The target was a bacterial DinB family protein: MELRDWILDDLELVHTRISKQVLGIVPSERWHEQVDGGGSTIVTVLWHLSRHIDVGFNAVLLGGDEILGEWASRLSDRDVSGGPGLAEAGDTDVVDTLDPEAVAGYWDALMTGVRAWAPEADLSVLDTVPDSAAGLARVGVPEDGYPWLYKMWSGQKGAFYLRWETIGHGITHLGEMVSIRNRMGLSPF

The starting design was a 65-residue minibinder: MREEYTESDRIADELLEIMYQIYREAREVIEEAEANGDDEGAEEVRQRFLELYEIFRGILHILRR

Modelled complex:
């Protein structure tokens, strides 16, 4: 199996399992619910994952702009640009206003875009070290508010933004959302 | 109506929760190491977790079938 096929299989796994086993089971009106036992909410986790994919893939790996701008007015009446969502917690004044259907659409558009890019991509970009500080600055992530993210992404190869920030991070948060769904009493098993 | 779920889907569901718990434990160790200025130790734990993650990812692909 070639590297391209591995990447495509992994992207499909993340995309379809989140959609089927979480978003297709948990009603969107419960995505803001923090269940007994604490932890995060479905909307918070999906928003957080989506922001990392958008900034990591679109802004850093591809050197372009986020797709967030197309979604911003549907996501919230608050300013969603810059730092919101990049930390796993916080930004409650933004997160509490997020429209669940818009977050799902935003995430779906991101995964669709990455999966559309991969079949024709020049995979040598995965061995380069993108200028992550420039990408973060371009999308308005302030270093003084997010020094941990600037540090974490400094020196990372292009592959990091697919292998970890999209796929590994995606599977990890899939497990988190499966746990939330199960604590809601919505396990299909 | 509800999608039909297989036994492999059920097992994958359980493995996903276990992997998330392992991630949380690894995050706690990494955060403690960084708070103590042990950036090299934090990076070592990060690499061990990524190695374990690769094995887990392979299992998820087998269970998808």
């Amino acid at each position: 199996m070639e590297l391209r096929d591995w990447i495509l299989d992994d992207l499909e796994l993340v995309h379809t399992r989140i959609s089927k086993q979480v978003l297709g089971i948990v009603p969107s009106e419960r995505w803001h619910e923090q269940v007994d036992g604490g932890g995060s909410t479905i909307v918070t986790v999906l928003w957080h994952l989506s922001r990392h994919i958008d900034v990591g893939f679109n802004a850093v790996l591809l050197g372009g702009d986020e797709i967030l701008g197309e979604w911003a007015s549907r996501l919230s009446d608050r300013d969603v640009s810059g730092g919101p969502g990049l930390a796993e917690a916080g930004d409650t004044d933004v997160v509490d206003t997020l429209d669940p259907e818009a977050v799902a659409g935003y995430w779906d558009a991101l995964m669709t875009g990455v999966r559309a890019w991969a079949p024709e991509a020049d995979l040598s970009v995965l061995d380069t070290v993108p200028d992550s500080a420039a990408g973060l600055a371009r999308v308005g992530v302030p270093e003084d508010g997010y020094p941990w993210l600037y540090k974490m992404w400094s020196g990372q190869k292009g592959a990091f933004y697919l292998r970890w920030e999209t796929i590994g991070h995606g599977i990890t948060h899939l497990g988190e959302m499966v746990s939330i769904r199960n604590r809601m009493g919505l396990s299909p098993f | 109506m509800r999608e039909e779920y297989t036994e492999s889907d059920r097992i994958a569901d359980e493995l996903l929760e276990i992997m998330y718990q392992i991630y949380r434990e690894a995050r706690e160790v990494i955060e403690e190491a960084e708070a103590n200025g042990d950036d090299e130790g934090a990076e070592e734990v990060r690499q061990r977790f990524l190695e374990l993650y690769e094995i887990f990812r392979g299992i998820l692909h087998i269970l998808r079938r």

The site was mostly helical. On the target, Trp164, Gly168, Ile171, Leu174 and Val178 formed a largely nonpolar stretch, accompanied by charged residues such as Asp10, Arg163 and Arg181 and by loop residues Glu88, Pro188 and Phe189. The binder met it with two helices and an N-terminal loop.

All structures and outcomes here were computed, and none was measured. Each trial was made from, and compared with, the best design so far, called the reference.

## Trial 1: L60M+L63W

Binder Leu60 packed against target Ile171, while binder Leu63 only grazed target Arg17. Relative to the reference, predicted binding deteriorated. Met60 merely brushed target Leu13 and Arg17, and Trp63 gained nothing over leucine. Losing the Ile171 contact may have mattered, but the substitutions were not tested separately.

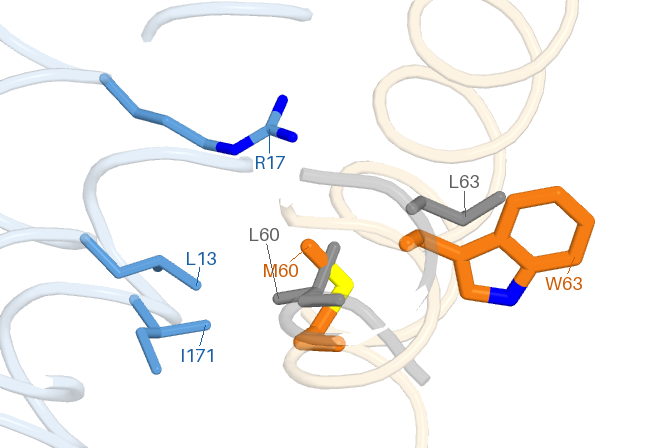
L60M+L63W near target Leu13, Arg17 and Ile171, with old side chains gray, new ones orange and target residues blue. These views use one predicted model apiece and draw its polar contacts as dashes; some don't hold up in repeat predictions, and the text doesn't count them.

## Trial 2: Y53P+R64G

Binder Tyr53 hydrogen-bonded to the target backbone at Ile167 and Gly168 and lay against Gly168 and Ile171. Binder Arg64 bonded to the backbone of target Asp9 and paired with Glu12. The substitutions weakened predicted binding. Pro53 touched target Trp164 and Gly168 without hydrogen bonds, and Gly64 made no lasting contact. Both residues are poor helix formers, which probably added to the cost.

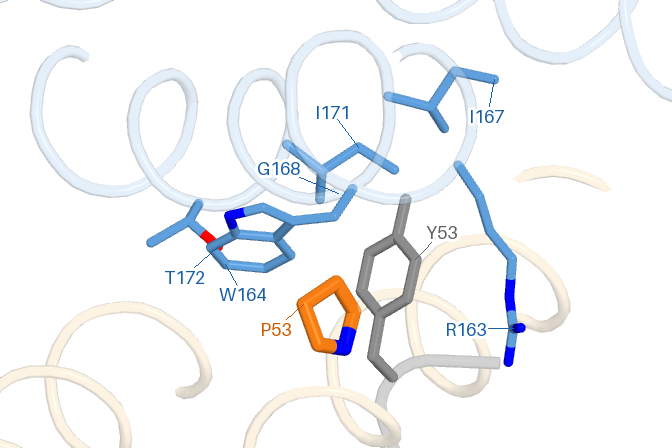
Y53P beside target Trp164, Ile167, Gly168 and Ile171.

## Trial 3: R2H+Y23L+E54L

Binder Arg2 had no regular partner. Binder Tyr23 hydrogen-bonded to target Glu88 and rested on Trp164 and Thr172, and binder Glu54 formed a salt bridge with target Arg163. With these substitutions, the modelled interaction was severely undermined, and the binder could not be placed reliably. Leucine can supply neither polar bond, a plausible cause, though no single substitution could be blamed.

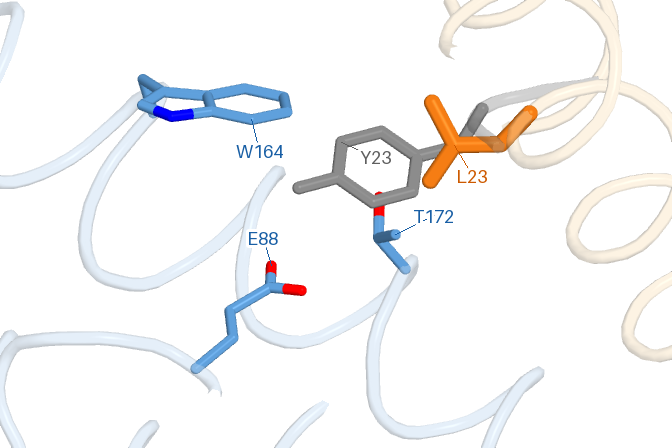
Y23L with target Glu88, Trp164 and Thr172.

## Trial 4: D13E+L60D+R64I

Binder Asp13 paired with target Arg181 and touched Phe189; binder Leu60 and Arg64 held their starting contacts, chiefly target Ile171 and Glu12. The predicted outcome was a loss of affinity. Yet Glu13 kept its predecessor's partners and added target Gln21 and Val178, while Asp60 and Ile64 both reached target Arg17, the former through a salt bridge. Perhaps a charge at position 60 was a poor exchange for nonpolar packing; binder His61 also lost contact with target Asp9 and Leu13.

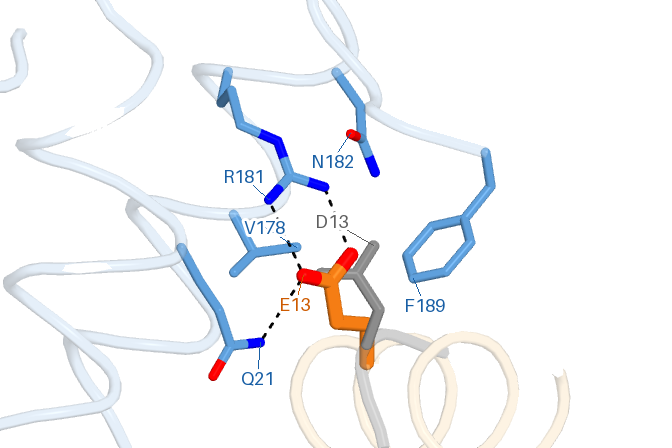
D13E among target Gln21, Val178, Arg181 and Phe189.

## Trial 5: Y5F+R46F

Binder Tyr5 lay against target Lys20, Pro188 and Phe189, whereas binder Arg46 had no consistent contact. Compared with the reference, predicted binding improved. Phe5 packed against target Ile25, Pro188 and Phe189, and Phe46 reached target Met152 and Trp164. Binder Asp13 gained a hydrogen bond to target Gln21, although binder Arg27 lost its salt bridge to target Glu88. Covering nonpolar surface at two separate places probably helped, in unknown shares. Both substitutions entered the reference.

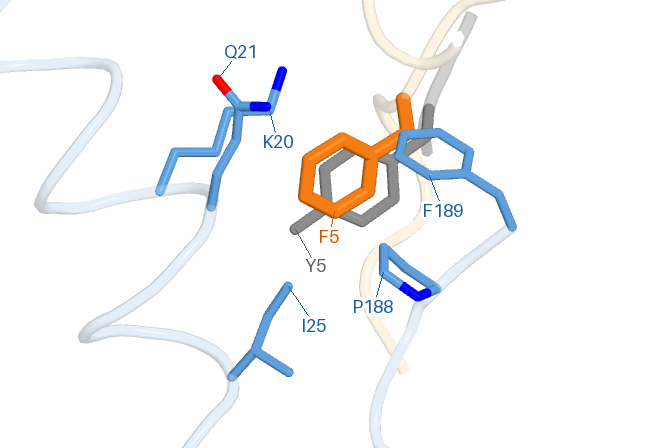
Y5F beside target Lys20, Ile25, Pro188 and Phe189.

## Trial 6: R64S

Binder Arg64 paired with target Glu12 and leaned on Leu13. R64S had essentially no effect on predicted binding and was not kept. Ser64 hydrogen-bonded to target Arg17 instead. The salt bridge at this helix end thus seemed replaceable, suggesting that the losses in trials 2 and 4 owed more to the accompanying substitutions.

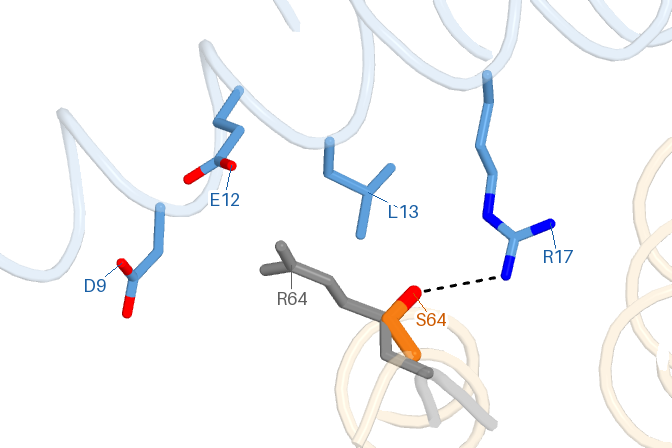
R64S near target Glu12, Leu13 and Arg17.

## Trial 7: F5M+L60F

Binder Phe5 sat against target Ile25, Pro188 and Phe189, and binder Leu60 lightly touched target Leu13, Arg17 and Ile171. The computed interaction was undermined by this pair. Met5 retained only Phe189, while Phe60 packed against Leu13. The binder's Asp13 lost its bond to target Gln21, and its Arg64 the one to target Glu12. A flexible methionine probably covered its patch less well than a ring, though Phe60 may have shared the cost.

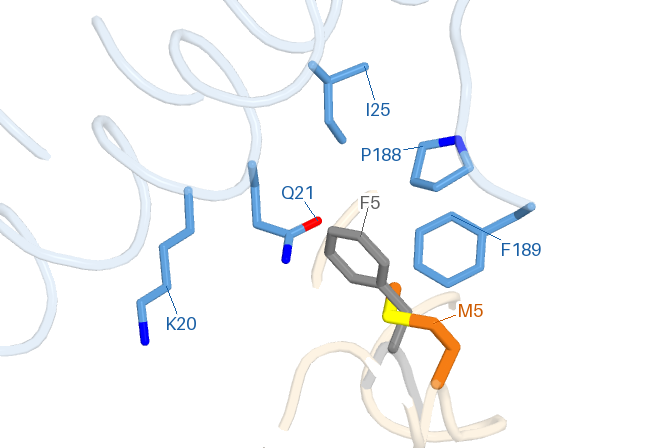
F5M with target Ile25, Pro188 and Phe189.

## Trial 8: R2K

Binder Arg2, in the N-terminal loop, had no persistent target contact. For R2K, the prediction was no appreciable change in affinity. Lys2 only skimmed target Pro188, and exchanging one positive side chain for another at so loose a position presumably mattered little. The reference stayed.

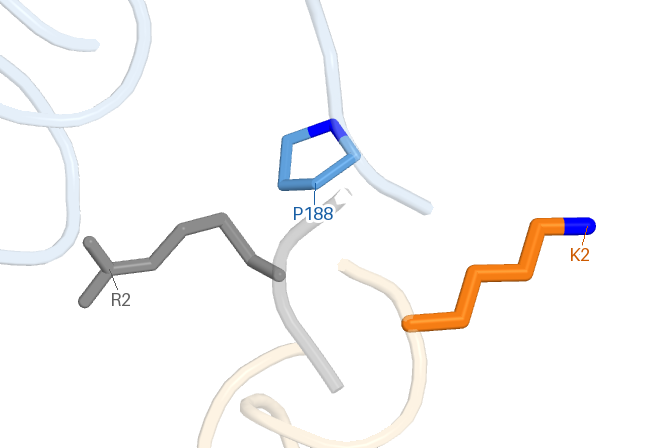
R2K near target Pro188, with the old binder laid onto the new pose.

## Trial 9: D13L

Binder Asp13 formed a salt bridge with target Arg181, hydrogen-bonded to Gln21 and touched Val178 and Phe189. Against the reference, predicted binding deteriorated sharply. The new leucine still packed against Gln21, Val178 and Phe189, but both polar bonds were gone. Because this substitution stood alone, it pointed to the carboxylate: nonpolar contact apparently could not compensate for depriving Arg181 and Gln21 of their partner.

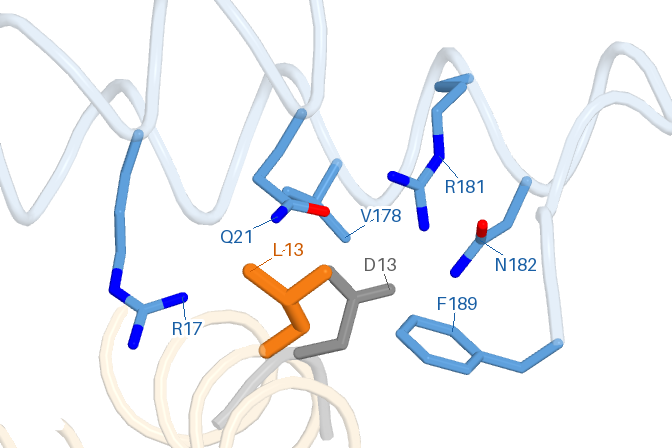
D13L among target Gln21, Val178, Arg181 and Phe189.

## Trial 10: Y53N

Binder Tyr53 hydrogen-bonded to the backbone of target Gly168 and packed against Gly168 and Ile171. Y53N improved predicted binding and was carried forward. Asn53 preserved both interactions with Gly168 and added a hydrogen bond to target Thr172, while binder Arg57 took up packing on Ile171. Glycine leaves the backbone accessible, and a compact amide probably suited that surface better than a bulky ring. Unlike the earlier proline, it could also donate hydrogen bonds and continue the helix.

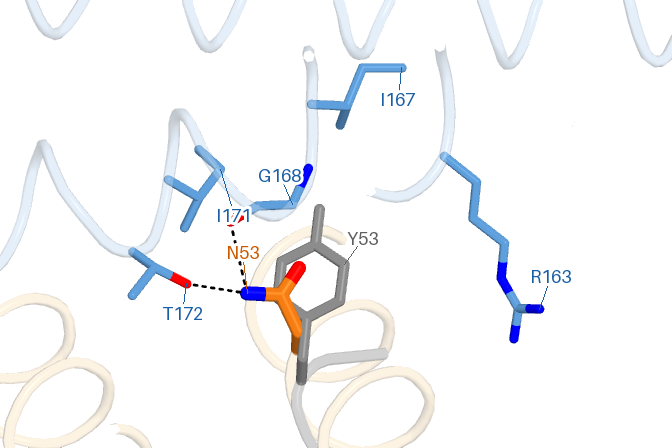
Y53N beside target Gly168, Ile171 and Thr172.

## Trial 11: Y20N+R24K+R64S

Binder Tyr20 covered target Thr172, Gly175 and Glu176, hydrogen-bonding to the last. Binder Arg24 paired with target Glu88, and binder Arg64 touched target Leu13. The modelled interaction was largely undisturbed, and the reference stood. Asn20 kept only the packing against Gly175 and Glu176, Lys24 had no regular partner, and Ser64 again bonded to target Arg17. Gains nearby, including a hydrogen bond from binder Glu17 to target Ser179, may have offset the losses.

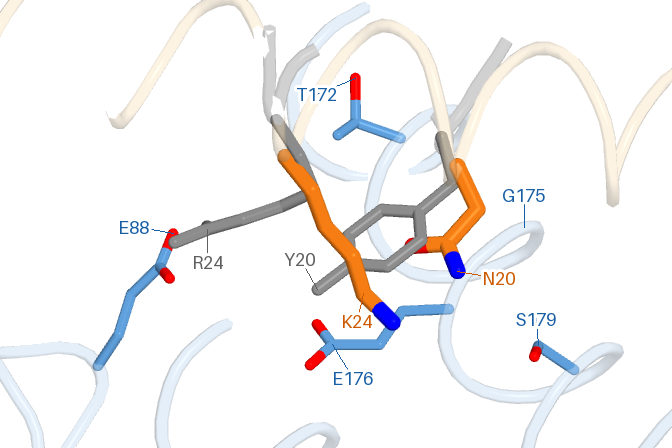
Y20N+R24K with target Glu88, Thr172, Gly175 and Glu176.

## Trial 12: L16A+E17I+R57T

Binder Leu16 touched target Leu174. Binder Glu17 lay against target Val178 and Ser179 and hydrogen-bonded to Asn182, while binder Arg57 paired with target Asp10 and packed against Ile167 and Ile171. The predicted outcome was a gain of affinity, and all three were adopted. Ala16 and Ile17 kept the packing partners of their predecessors, whereas Thr57 made only glancing contacts. Binder Asp13 acquired a second salt bridge, to target Arg17. Isoleucine plausibly suited Val178 better than a charged group did, and smaller neighbours may have eased the fit, but no substitution could be credited alone.

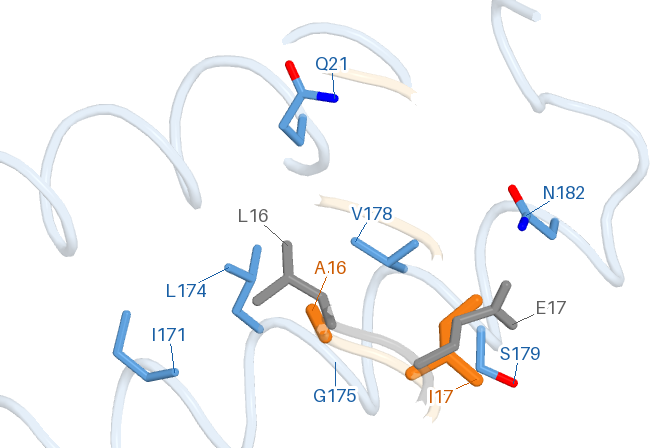
L16A+E17I facing target Leu174, Val178, Ser179 and Asn182.

## Trial 13: F5T+D13Y+H61V

Binder Phe5 touched target Lys20, Gln21, Ile25, Pro188 and Phe189. Binder Asp13 bonded to target Arg17, Gln21 and Arg181, and binder His61 hydrogen-bonded to target Asp10 while touching Asp9 and Leu13. Predicted binding fell steeply, and no dependable arrangement of the complex emerged. Removing the carboxylate probably contributed, as in trial 9, and losing the two rings may have compounded it.

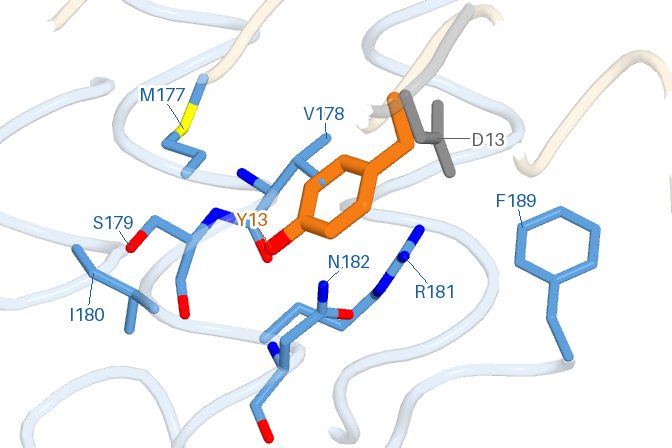
D13Y near target Val178, Arg181 and Phe189, with the variant laid onto the earlier design's pose.

## Trial 14: E34D+E43R

Binder Glu34 had no stable contact, and binder Glu43 just reached target Gln156. The pair left predicted binding about the same and was not retained. Asp34 formed a salt bridge with target Lys151, and Arg43 hydrogen-bonded to the target backbone at Lys151, Met152 and Ser154. At the rim of the site, such bonds may have done little more than replace bonds to water.

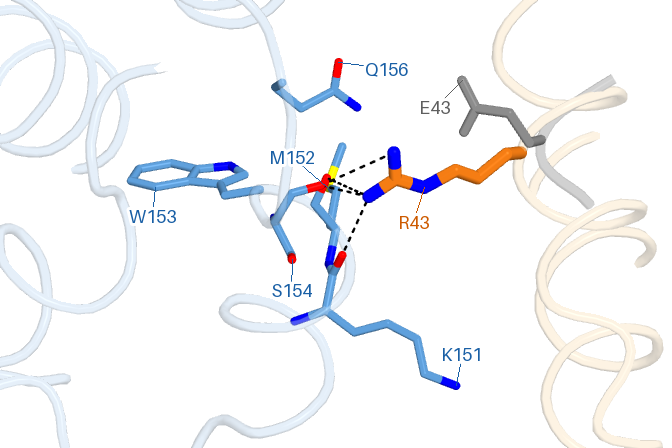
E43R beside target Lys151, Met152, Ser154 and Gln156.

## Trial 15: E34D+H61R

Binder Glu34 lacked a partner, while binder His61 bonded to target Asp10 and touched Asp9 and Leu13. The computed interaction was little disturbed, so the reference remained. Asp34 again paired with target Lys151. Arg61 formed a salt bridge with Asp10 but gave up the packing, and binder Asp13 lost its bridge to target Arg17. These changes may have roughly cancelled.

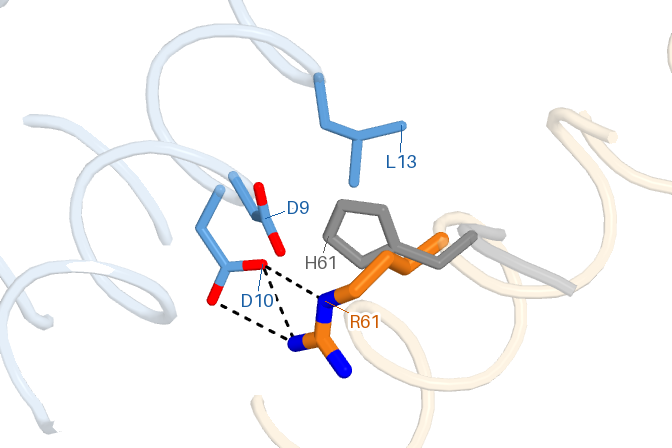
H61R with target Asp9, Asp10 and Leu13.

## Trial 16: E34D

Binder Glu34 made no sustained contact with the target. For E34D alone, the prediction was practically no change in affinity, and it was not adopted. The salt bridge to target Lys151 reappeared, but that lysine already had a partner in binder Asp39, so a second probably offered little.

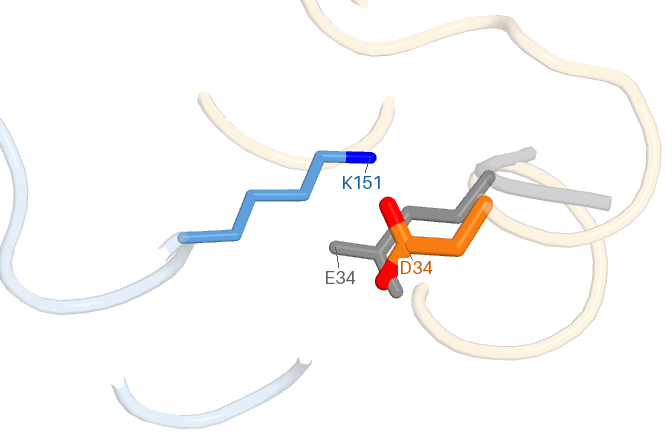
E34D beside target Lys151.

## Trial 17: R2K+E43R

The backbone of binder Arg2 hydrogen-bonded to that of target Pro188, and binder Glu43 grazed target Gln156. Relative to the reference, predicted binding persisted nearly unchanged. Lys2 made no lasting contact, while Arg43 repeated its backbone bonds to target Lys151, Met152 and Ser154. Both positions again appeared peripheral, and neither substitution was kept.

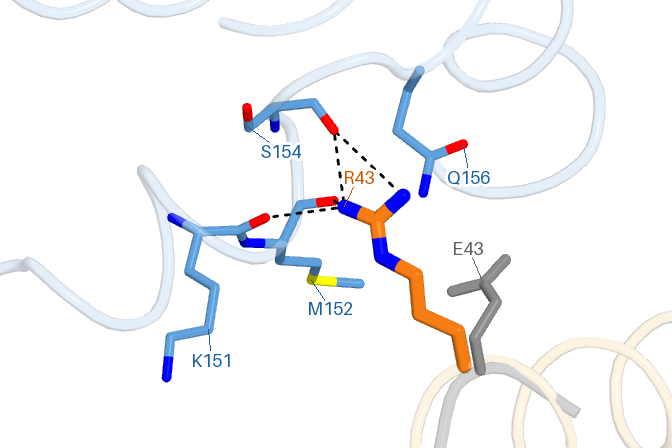
E43R near target Lys151, Met152, Ser154 and Gln156.

## The final design

The best design came from trial 12 and carried Y5F+L16A+E17I+R46F+Y53N+R57T: MREEFTESDRIADELAIIMYQIYREAREVIEEAEANGDDEGAEEVFQRFLELNEIFTGILHILRR

Its predicted binding was far better than that of the start, and its interface was modelled with confidence.

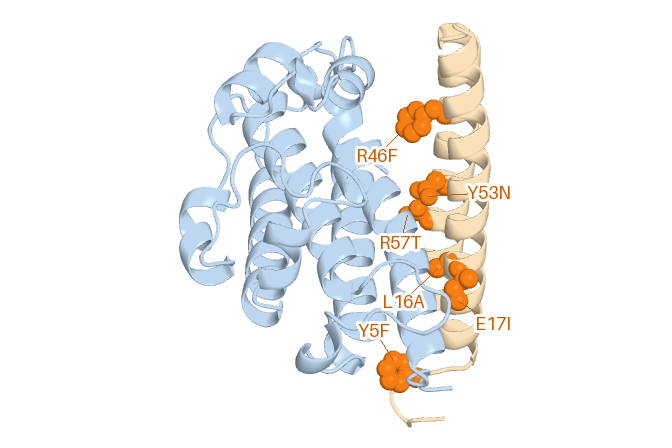
The whole final complex, with the target pale blue, the binder pale orange and side chains differing from the start as orange spheres.

## What the target wanted

Most clearly, the predictions favored aspartate at binder position 13, facing target Arg17, Gln21 and Arg181, and a compact hydrogen-bonding asparagine at binder position 53, against target Gly168 and Thr172. On evidence from combined substitutions, they also favored phenylalanine at binder positions 5 and 46, covering the target's Ile25, Pro188 and Phe189 and its Phe160 and Trp164, respectively. Isoleucine at binder position 17, against target Val178, was favored together with small residues at 16 and 57.

Binder Tyr23, Glu54 and Leu60 seemed worth preserving for their contacts with target Glu88, Arg163 and Ile171, respectively, although none was changed alone. The predictions argued against uncharged replacements for binder Asp13 and, less directly, against proline within the second helix. Binder positions 2, 34, 43 and 64 tolerated polar exchanges, but extra salt bridges and hydrogen bonds at these edges brought no predicted gain.